# Mutating a nanobody against a loop-rich site on a fimbrial protein

The target, a fimbrial protein from Enterobacterales, posed a problem of grip. The site consisted mostly of loops in which proline, glycine and other small residues lay beside polar side chains. Such a surface offers few large hydrophobic groups to bury, and any polar atom that a binder covers needs a partner to replace the water it loses.

Target sequence: MMKMLCAVLLLGFAPHCFASDDGLGTVNITGFIHDNTCTVSTTDLQITMGNISDKQLEPAGKSGNQVKFTIGLKDCGSAASNVAVTFIGTAPAPGSPLIAVDDNPGAAKGVGIALLDDQQHTIPVNSSSRNYPLAASSPTASLDFFAQYTSFTDTVTSGPASASVTFNLTYQ

Starting binder, a 116-residue nanobody: QVQLVESGGGLVRTGGSLRLSCAASGSVSGMLIVKWYRQAPGLQREWIATIWDNGFTKYASSVEGRFTGSRENEETVYLYLNNLEPEDTAVYYCEVQFRGSSDGYWGQGTQVTVSS

The predicted pose of the binder on its target:
């Protein structure tokens, strides 16, 4: 977020000039690793979700464009053959698979973020993904996912739509 | 070629029940999100239900408690219509978002007629 220079002769007042991230949301994904079978090479991801109008997201279940992202692994030992990812966050409603967007003043309402595995299956928030295979002959792996806005109400209010999640890896 | 077929409509008396089906065939990647709409003569199409691939559902207030959506498999979704009223008379459509696509595909619709 960029802030413009404003006159400061009135100490303590907020500037009237600021840059905003209109129509763009970001998903910040931070890794938590409790199992050191691989080293995560992708520690922080910032995914720009693109600009989409509230009309494109009405009614509930309408989705925006998918954005691919990848969690990279390196220094994988030969002991594990599979890995699953759990994205930890807050759902917008009980039982919803979506990640709630941040509840800031002016934030978009009625929209959440869906995370999908590489086969386009929904990975519900706080639930394990499918198992991704780890090749025994490779010290590296790339876990591909998709993110998209998805509405969960019949009326969507436009605004900033950002969320933060952590992920956890489970090896087998 | 993707083909979507709604079925299960018909004539039913007030208080009756029907089961609608939305089935996909052809080279399909599977249903990610299925939405149900209805359109009565002279009215705009109305969203009534959404079924996600993990089983989560959401309903319009006009049908909540009476209609139930369920996912059968990657190619078929049902909508159970219970306690039908004459104002539920409409053509019912499914719109399917398949895995790997942001576009929706529409079926031809199935007529539901509720008599008093």

All structures were computed models, so every effect on binding is a prediction and not a measurement. Numbering runs sequentially along each chain, without an antibody scheme.

In the starting model, binder residues Ile33, Lys35, Tyr37, Trp47, Thr50, Trp52 and Lys58 gathered around the target's Pro59–Gly61 loop, with Glu95 and Gln97 engaging neighbouring target Lys62 and Ser63. Binder Asn54 and Phe56 lay against the target's Gly95–Pro97 loop, while Asp53 and Arg99 reached target Gln120–Thr122. Each variant was built from and compared with the parent sequence, meaning the best design up to that point. All mutations were in the binder.

## p.Asp53Glu

Binding was evaluated for p.Asp53Glu, which was predicted to help. In CDR2, Asp53 had hydrogen-bonded to the side chain and backbone of target Thr122. Glutamate kept those bonds and also rested against and hydrogen-bonded to target His121, probably because its extra methylene extended the carboxylate's reach. Binder Asn54 gained a bond to the target Gly95 backbone, and Trp52 and Lys58 picked up target Pro97 and Phe152 respectively, although Arg99 lost its bond to the target Gln120 backbone. The mutation was carried forward.

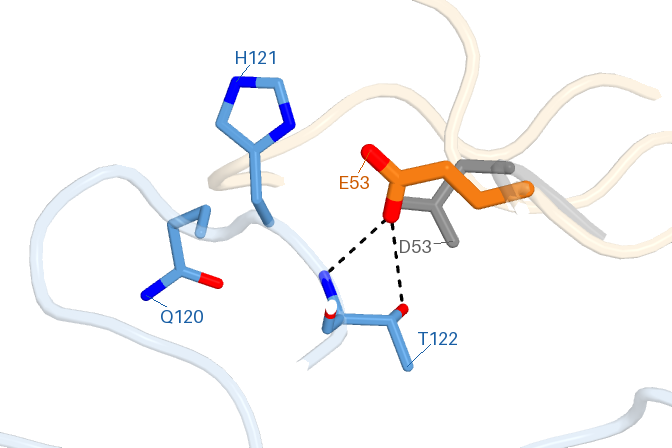
The p.Asp53Glu site near target Gln120, His121 and Thr122, with the old side chain in gray, the new one in orange and target residues in blue. Only one of the repeated predictions is pictured each time, with dashes for its possible hydrogen bonds; the text goes by what most predictions agree on, which may be fewer bonds.

## p.Lys58Tyr

According to the prediction, the p.Lys58Tyr variant bound far worse than the parent sequence. Lys58 of CDR2 had lain against target Phe152, and with tyrosine no reliable binding arrangement emerged. A rigid ring may have fitted poorly where a flexible, charged chain had been accommodated. Lysine stayed.

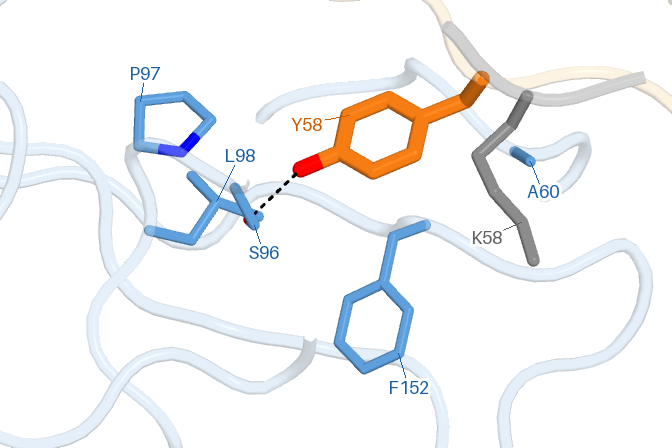
The p.Lys58Tyr site with target Ala60, Pro97 and Phe152.

## p.Leu32Val

The predicted effect of p.Leu32Val on binding was strongly detrimental. Leu32 of CDR1 had made a hydrophobic contact with Leu116 on a target strand, whereas valine only grazed target Gln120 and Thr122. The shorter chain apparently could not reach Leu116, and the return of binder Arg99's bond to the Gln120 backbone did not compensate. Leucine was retained.

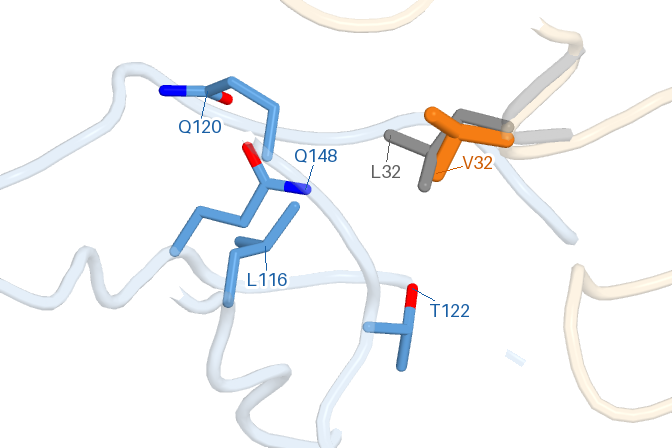
The p.Leu32Val site with target Leu116, Gln120 and Thr122.

## p.Ser102Gln

When binding was evaluated for p.Ser102Gln, the prediction improved. Ser102 of CDR3 had no persistent contact with the target, and the longer glutamine just brushed target Ser63, Gly64, Gln66 and Gln148. An amide could suit this polar rim, but such faint contacts did not explain the gain, especially as binder Trp52 lost touch with target Thr150. Gln102 joined the parent sequence.

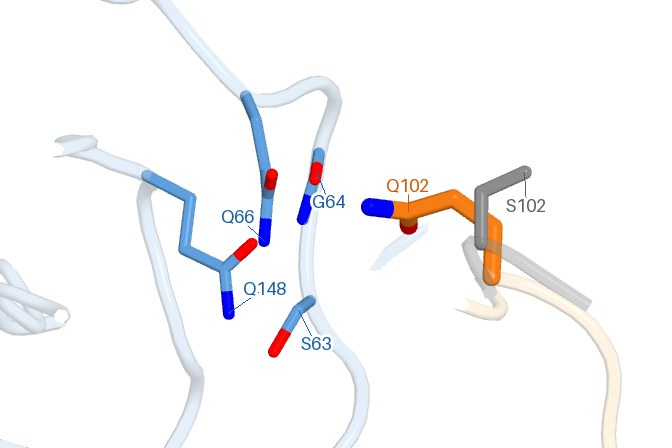
The p.Ser102Gln site with target Ser63, Gly64, Gln66 and Gln148.

## p.Trp52Phe

The p.Trp52Phe variant was predicted to bind much more weakly than the parent sequence. Trp52 of CDR2 had spanned target Ala60, Gly61, Pro97 and Phe152. Phenylalanine kept Gly61 and Pro97 and added Thr150, but gave up Ala60 and Phe152. Amid other contact changes, binder Phe56 left target Ala93. The smaller ring may have sacrificed coverage without offering a polar group in exchange, and it was not adopted.

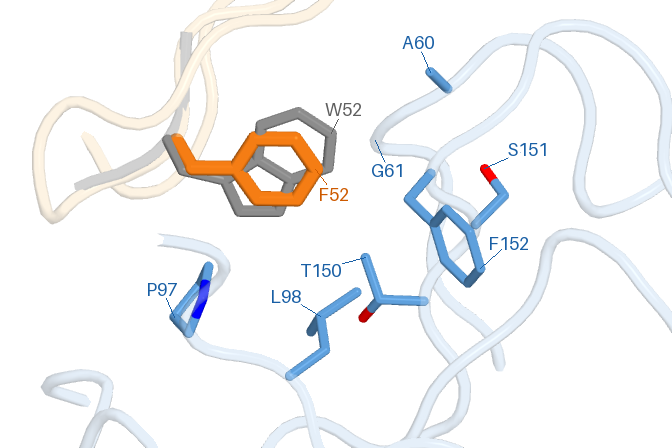
The p.Trp52Phe site with target Ala60, Gly61, Pro97, Thr150 and Phe152.

## p.Thr50Ser + p.Lys58Asp

The computed effect of p.Thr50Ser + p.Lys58Asp was severely detrimental, and the binder could not be placed with confidence. Thr50 of CDR2 had touched target Ala60 and hydrogen-bonded to its backbone, while Lys58 had met target Phe152. Serine removed a methyl group, and aspartate shortened a chain and reversed its charge. Either could have been responsible, and neither was kept.

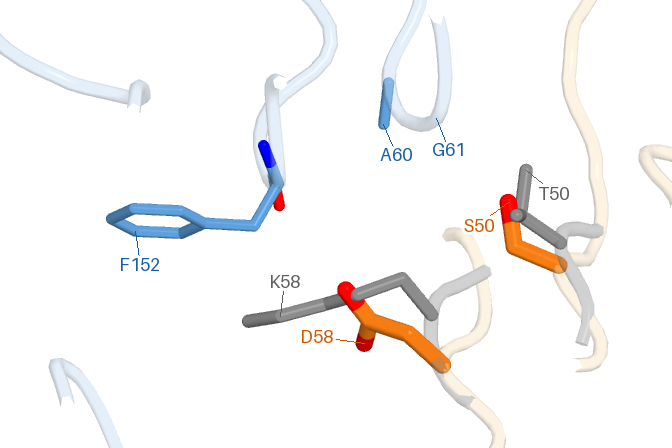
The p.Thr50Ser + p.Lys58Asp sites with target Ala60, Gly61 and Phe152.

## p.Arg99Tyr

Binding was evaluated for p.Arg99Tyr, which hurt it badly in the prediction. Arg99 of CDR3 had run alongside target Gln120 and His121 and hydrogen-bonded to the histidine. Tyrosine preserved only the packing against His121, suggesting that this polar patch preferred a long, flexible hydrogen-bond donor. The parent sequence was unchanged.

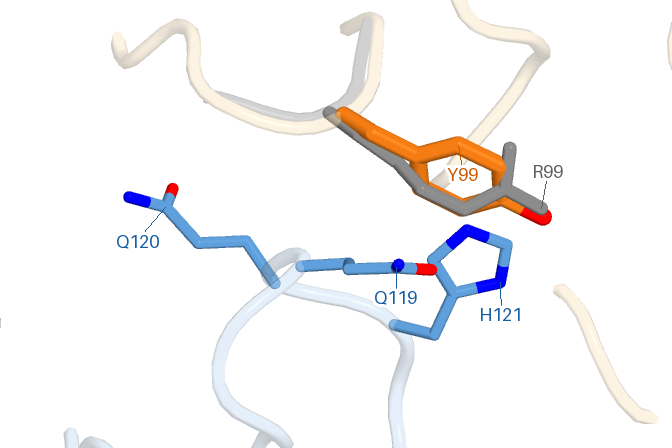
The p.Arg99Tyr site with target Gln119, Gln120 and His121.

## p.Thr50Ile + p.Glu53Tyr

According to the prediction, the p.Thr50Ile + p.Glu53Tyr variant bound far worse than the parent sequence, with no dependable model of the complex. Isoleucine lacked the hydroxyl of Thr50, which had bonded to the target Ala60 backbone. Tyrosine replaced the carboxylate that had engaged target His121 and Thr122. Both mutations plausibly disrupted hydrogen bonding, but their effects could not be separated, and both were dropped.

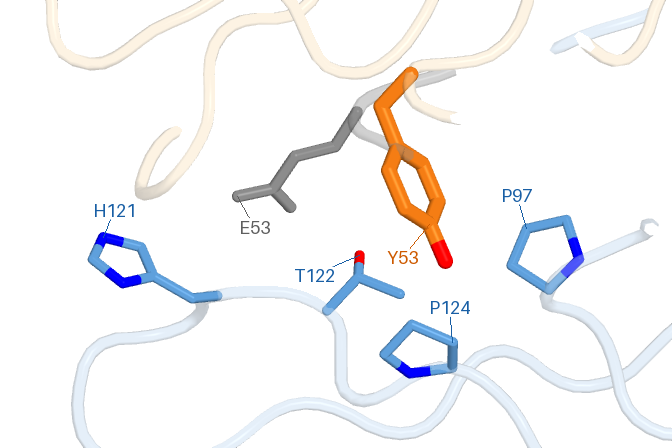
The p.Glu53Tyr site with target Pro97, His121, Thr122 and Pro124.

## p.Gly100His + p.Gln102Thr

The expected effect of p.Gly100His + p.Gln102Thr on binding was highly unfavorable, and the binder's placement again became uncertain. In the parent's CDR3, Gly100 had only skimmed target Gln120, and Gln102 the rim around target Ser63 and Gln66. Losing such light contacts hardly explained the result. A change in loop shape was possible, though it could not be assigned to either mutation. The pair was discarded.

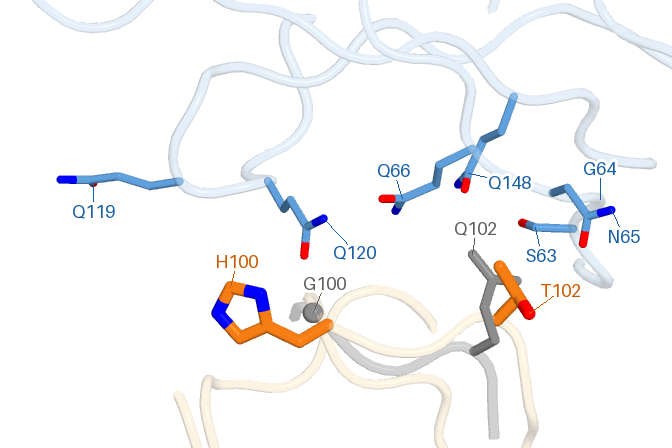
The p.Gly100His + p.Gln102Thr sites with target Ser63, Gln66, Gln120 and Gln148.

## p.Gly100Val

Evaluation of p.Gly100Val predicted a large loss of binding. Glycine's marginal contact with target Gln120 disappeared, valine made no lasting contact of its own, and binder Phe56 lost target Ala93. These changes seemed too small to account for the penalty. Glycine permits backbone angles that are costly for other residues, so CDR3 may have depended on that freedom. Gly100 remained.

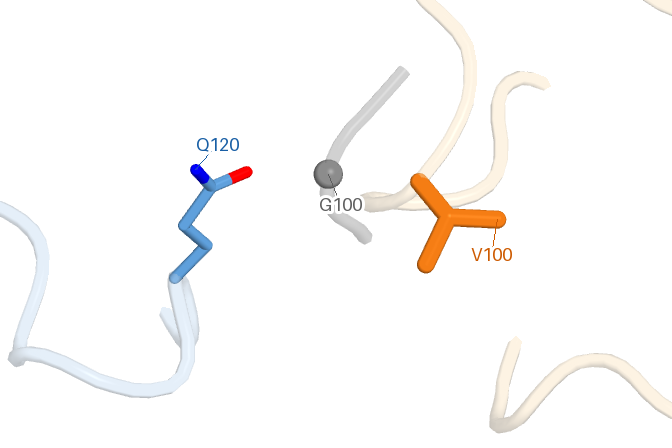
The p.Gly100Val site with target Gln120.

## p.Lys35Leu

The p.Lys35Leu variant was predicted to bind better than the parent sequence. By this stage, Lys35 of CDR1 was only loosely in touch with target Pro59–Lys62. Leucine settled against Pro59, and the salt bridge from binder Glu95 to target Lys62, present at the start but since lapsed, returned. Leucine probably suited the nonpolar proline ring, and removing a positive charge near Lys62 may have freed Glu95 to pair with it. The mutation was carried forward.

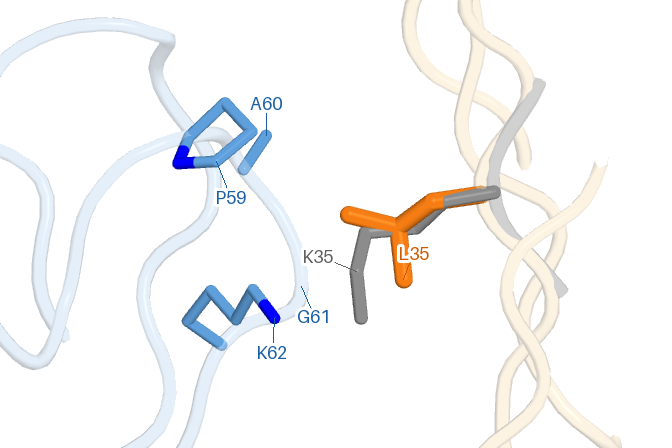
The p.Lys35Leu site with target Pro59, Ala60, Gly61 and Lys62.

## p.Ile33Val

The predicted effect of p.Ile33Val on binding was neutral. At this CDR1 position, isoleucine and valine both sat against target Gly61, so the extra carbon of isoleucine appeared to contribute little. The parent sequence kept Ile33.

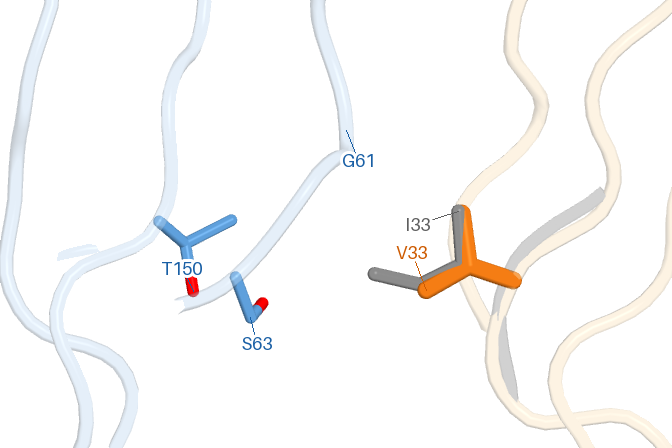
The p.Ile33Val site with target Gly61, Ser63 and Thr150.

## p.Arg99Tyr on the Leu35 background

Binding was evaluated again for p.Arg99Tyr, which was predicted to hurt, though less sharply than before. Tyrosine once more touched target His121 without arginine's hydrogen bond or its contact with target Gln120. Binder Leu32 also came away from target Leu116. The repeat supported the inference that a ring could not replace arginine's reach and polarity, and Arg99 stayed.

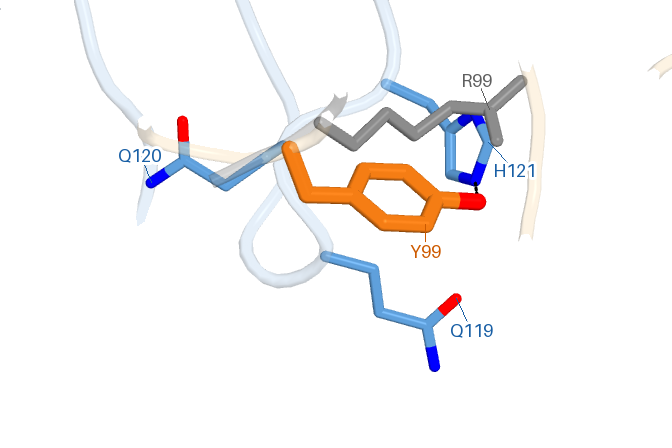
The p.Arg99Tyr site with target Gln119, Gln120 and His121.

## p.Glu95Tyr

According to the prediction, the p.Glu95Tyr variant bound far worse than the parent sequence. Glu95 of CDR3 had formed a salt bridge with target Lys62. Tyrosine leaned against the lysine but could not balance its charge, and the contact between binder Leu32 and target Leu116 was lost as well. Charge pairing seemed more valuable here than added surface, and glutamate was retained.

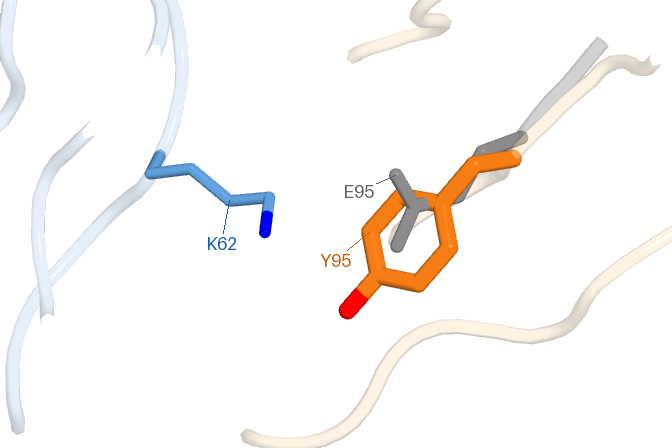
The p.Glu95Tyr site with target Lys62.

## p.Ile33Val + p.Trp52Tyr

The computed effect of p.Ile33Val + p.Trp52Tyr on binding was favorable. Val33 touched target Gly61 just as isoleucine had. Trp52 had covered target Ala60, Gly61, Pro97, Thr150 and Phe152, whereas Tyr52 rested on Gly61 alone but hydrogen-bonded to the backbones of target Gly61 and Ser151.

Because p.Ile33Val had been neutral on the same parent, tyrosine was the likelier source of the gain. The earlier phenylalanine result pointed to the hydroxyl, whose backbone bonds could repay the smaller ring's lost coverage. Both mutations were carried forward.

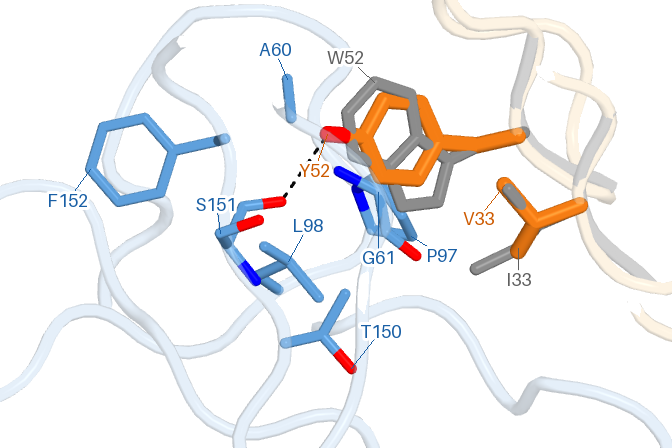
The p.Ile33Val + p.Trp52Tyr sites with target Gly61, Thr150, Ser151 and Phe152.

## p.Glu53Thr + p.Lys58Trp

Evaluation of p.Glu53Thr + p.Lys58Trp predicted much poorer binding and gave no trustworthy arrangement of the complex. Threonine may have been too short to reproduce Glu53's bonds to target His121 and Thr122. Tryptophan put a bulky ring where Lys58 had met target Phe152, echoing the earlier tyrosine there. Neither effect was isolated, and neither mutation was kept.

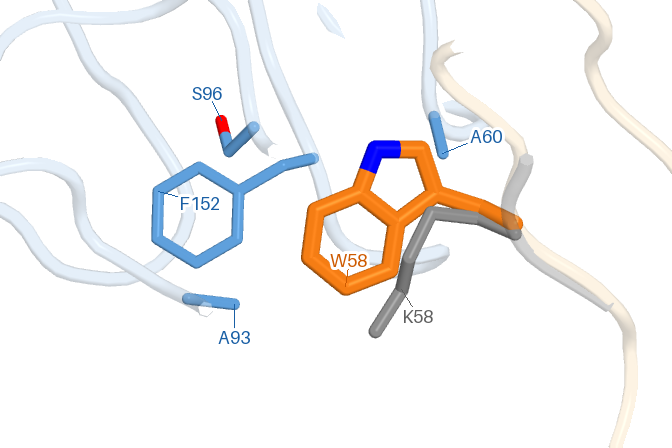
The p.Lys58Trp site, with the variant superimposed on the earlier design's pose, near target Ala60, Ala93, Ser96 and Phe152.

## p.Tyr52Arg + p.Gly100Leu

The p.Tyr52Arg + p.Gly100Leu variant was predicted to bind far more weakly than the parent sequence. Arg52 kept the contact and backbone bond with target Gly61 but exchanged the Ser151 bond for one to target Ser63. Leu100 pressed against target Gln120, which glycine had merely grazed.

The binder also shifted. Thr50 and Phe56 reached target Gly61 and Lys58 reached Ala60, while Leu32, Val33 and Tyr37 lost target Leu116, Gly61 and Pro59 respectively. The new contacts apparently did not offset those lost, but either mutation could have driven the shift. Both were discarded.

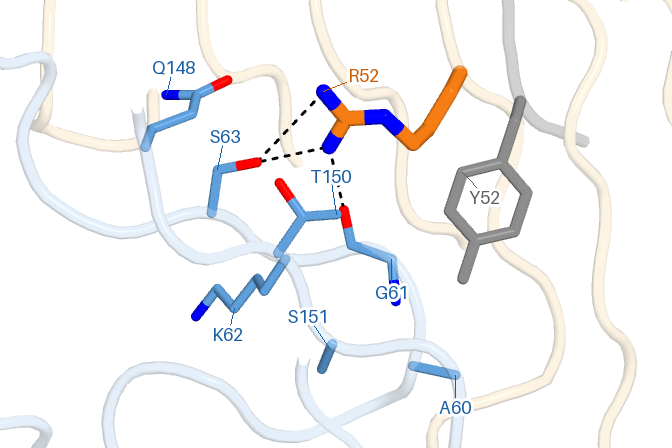
The p.Tyr52Arg site with target Gly61, Ser63, Thr150 and Ser151.

## The resulting design

The best design carried p.Ile33Val + p.Lys35Leu + p.Trp52Tyr + p.Asp53Glu + p.Ser102Gln. It was predicted to bind far better than the starting nanobody, and its interface was modelled with confidence.

Final sequence: QVQLVESGGGLVRTGGSLRLSCAASGSVSGMLVVLWYRQAPGLQREWIATIYENGFTKYASSVEGRFTGSRENEETVYLYLNNLEPEDTAVYYCEVQFRGSQDGYWGQGTQVTVSS

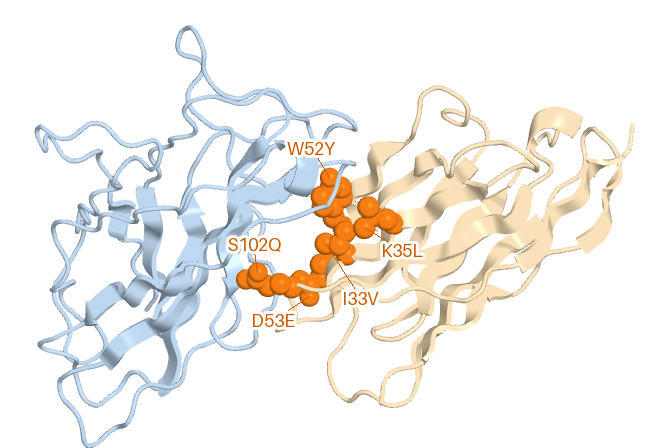
The whole final complex, with the target in pale blue, the binder in pale orange and side chains that differ from the start as orange spheres.

## What this target wanted from a binder

The predictions favored nonpolar cover of the target's Pro59–Gly61 loop combined with hydrogen bonds to its backbone. Binder Leu35, Tyr37 and Trp47 covered Pro59, and either valine or isoleucine at position 33 covered Gly61. Thr50 bonded to the target Ala60 backbone, and Tyr52 to those of Gly61 and Ser151. Binder Asn54 and Phe56 held the target's Gly95–Pro97 loop, although they, like Tyr37 and Trp47, were never varied.

Around this core, the models favored side chains with enough reach and matching chemistry: Leu32 for target Leu116, Glu53 and Arg99 for the Gln120–Thr122 stretch, flexible Lys58 beside Phe152, and acidic Glu95 opposite Lys62. Glycine at binder position 100 and glutamine at 102 were also favored, for reasons their contacts left unclear.

The predictions argued against shortening Leu32, using phenylalanine at position 52, replacing Lys58, Glu95 or Arg99 with tyrosine, or putting valine in place of Gly100. Replacements of Thr50 fared poorly too, but were tested only alongside other mutations.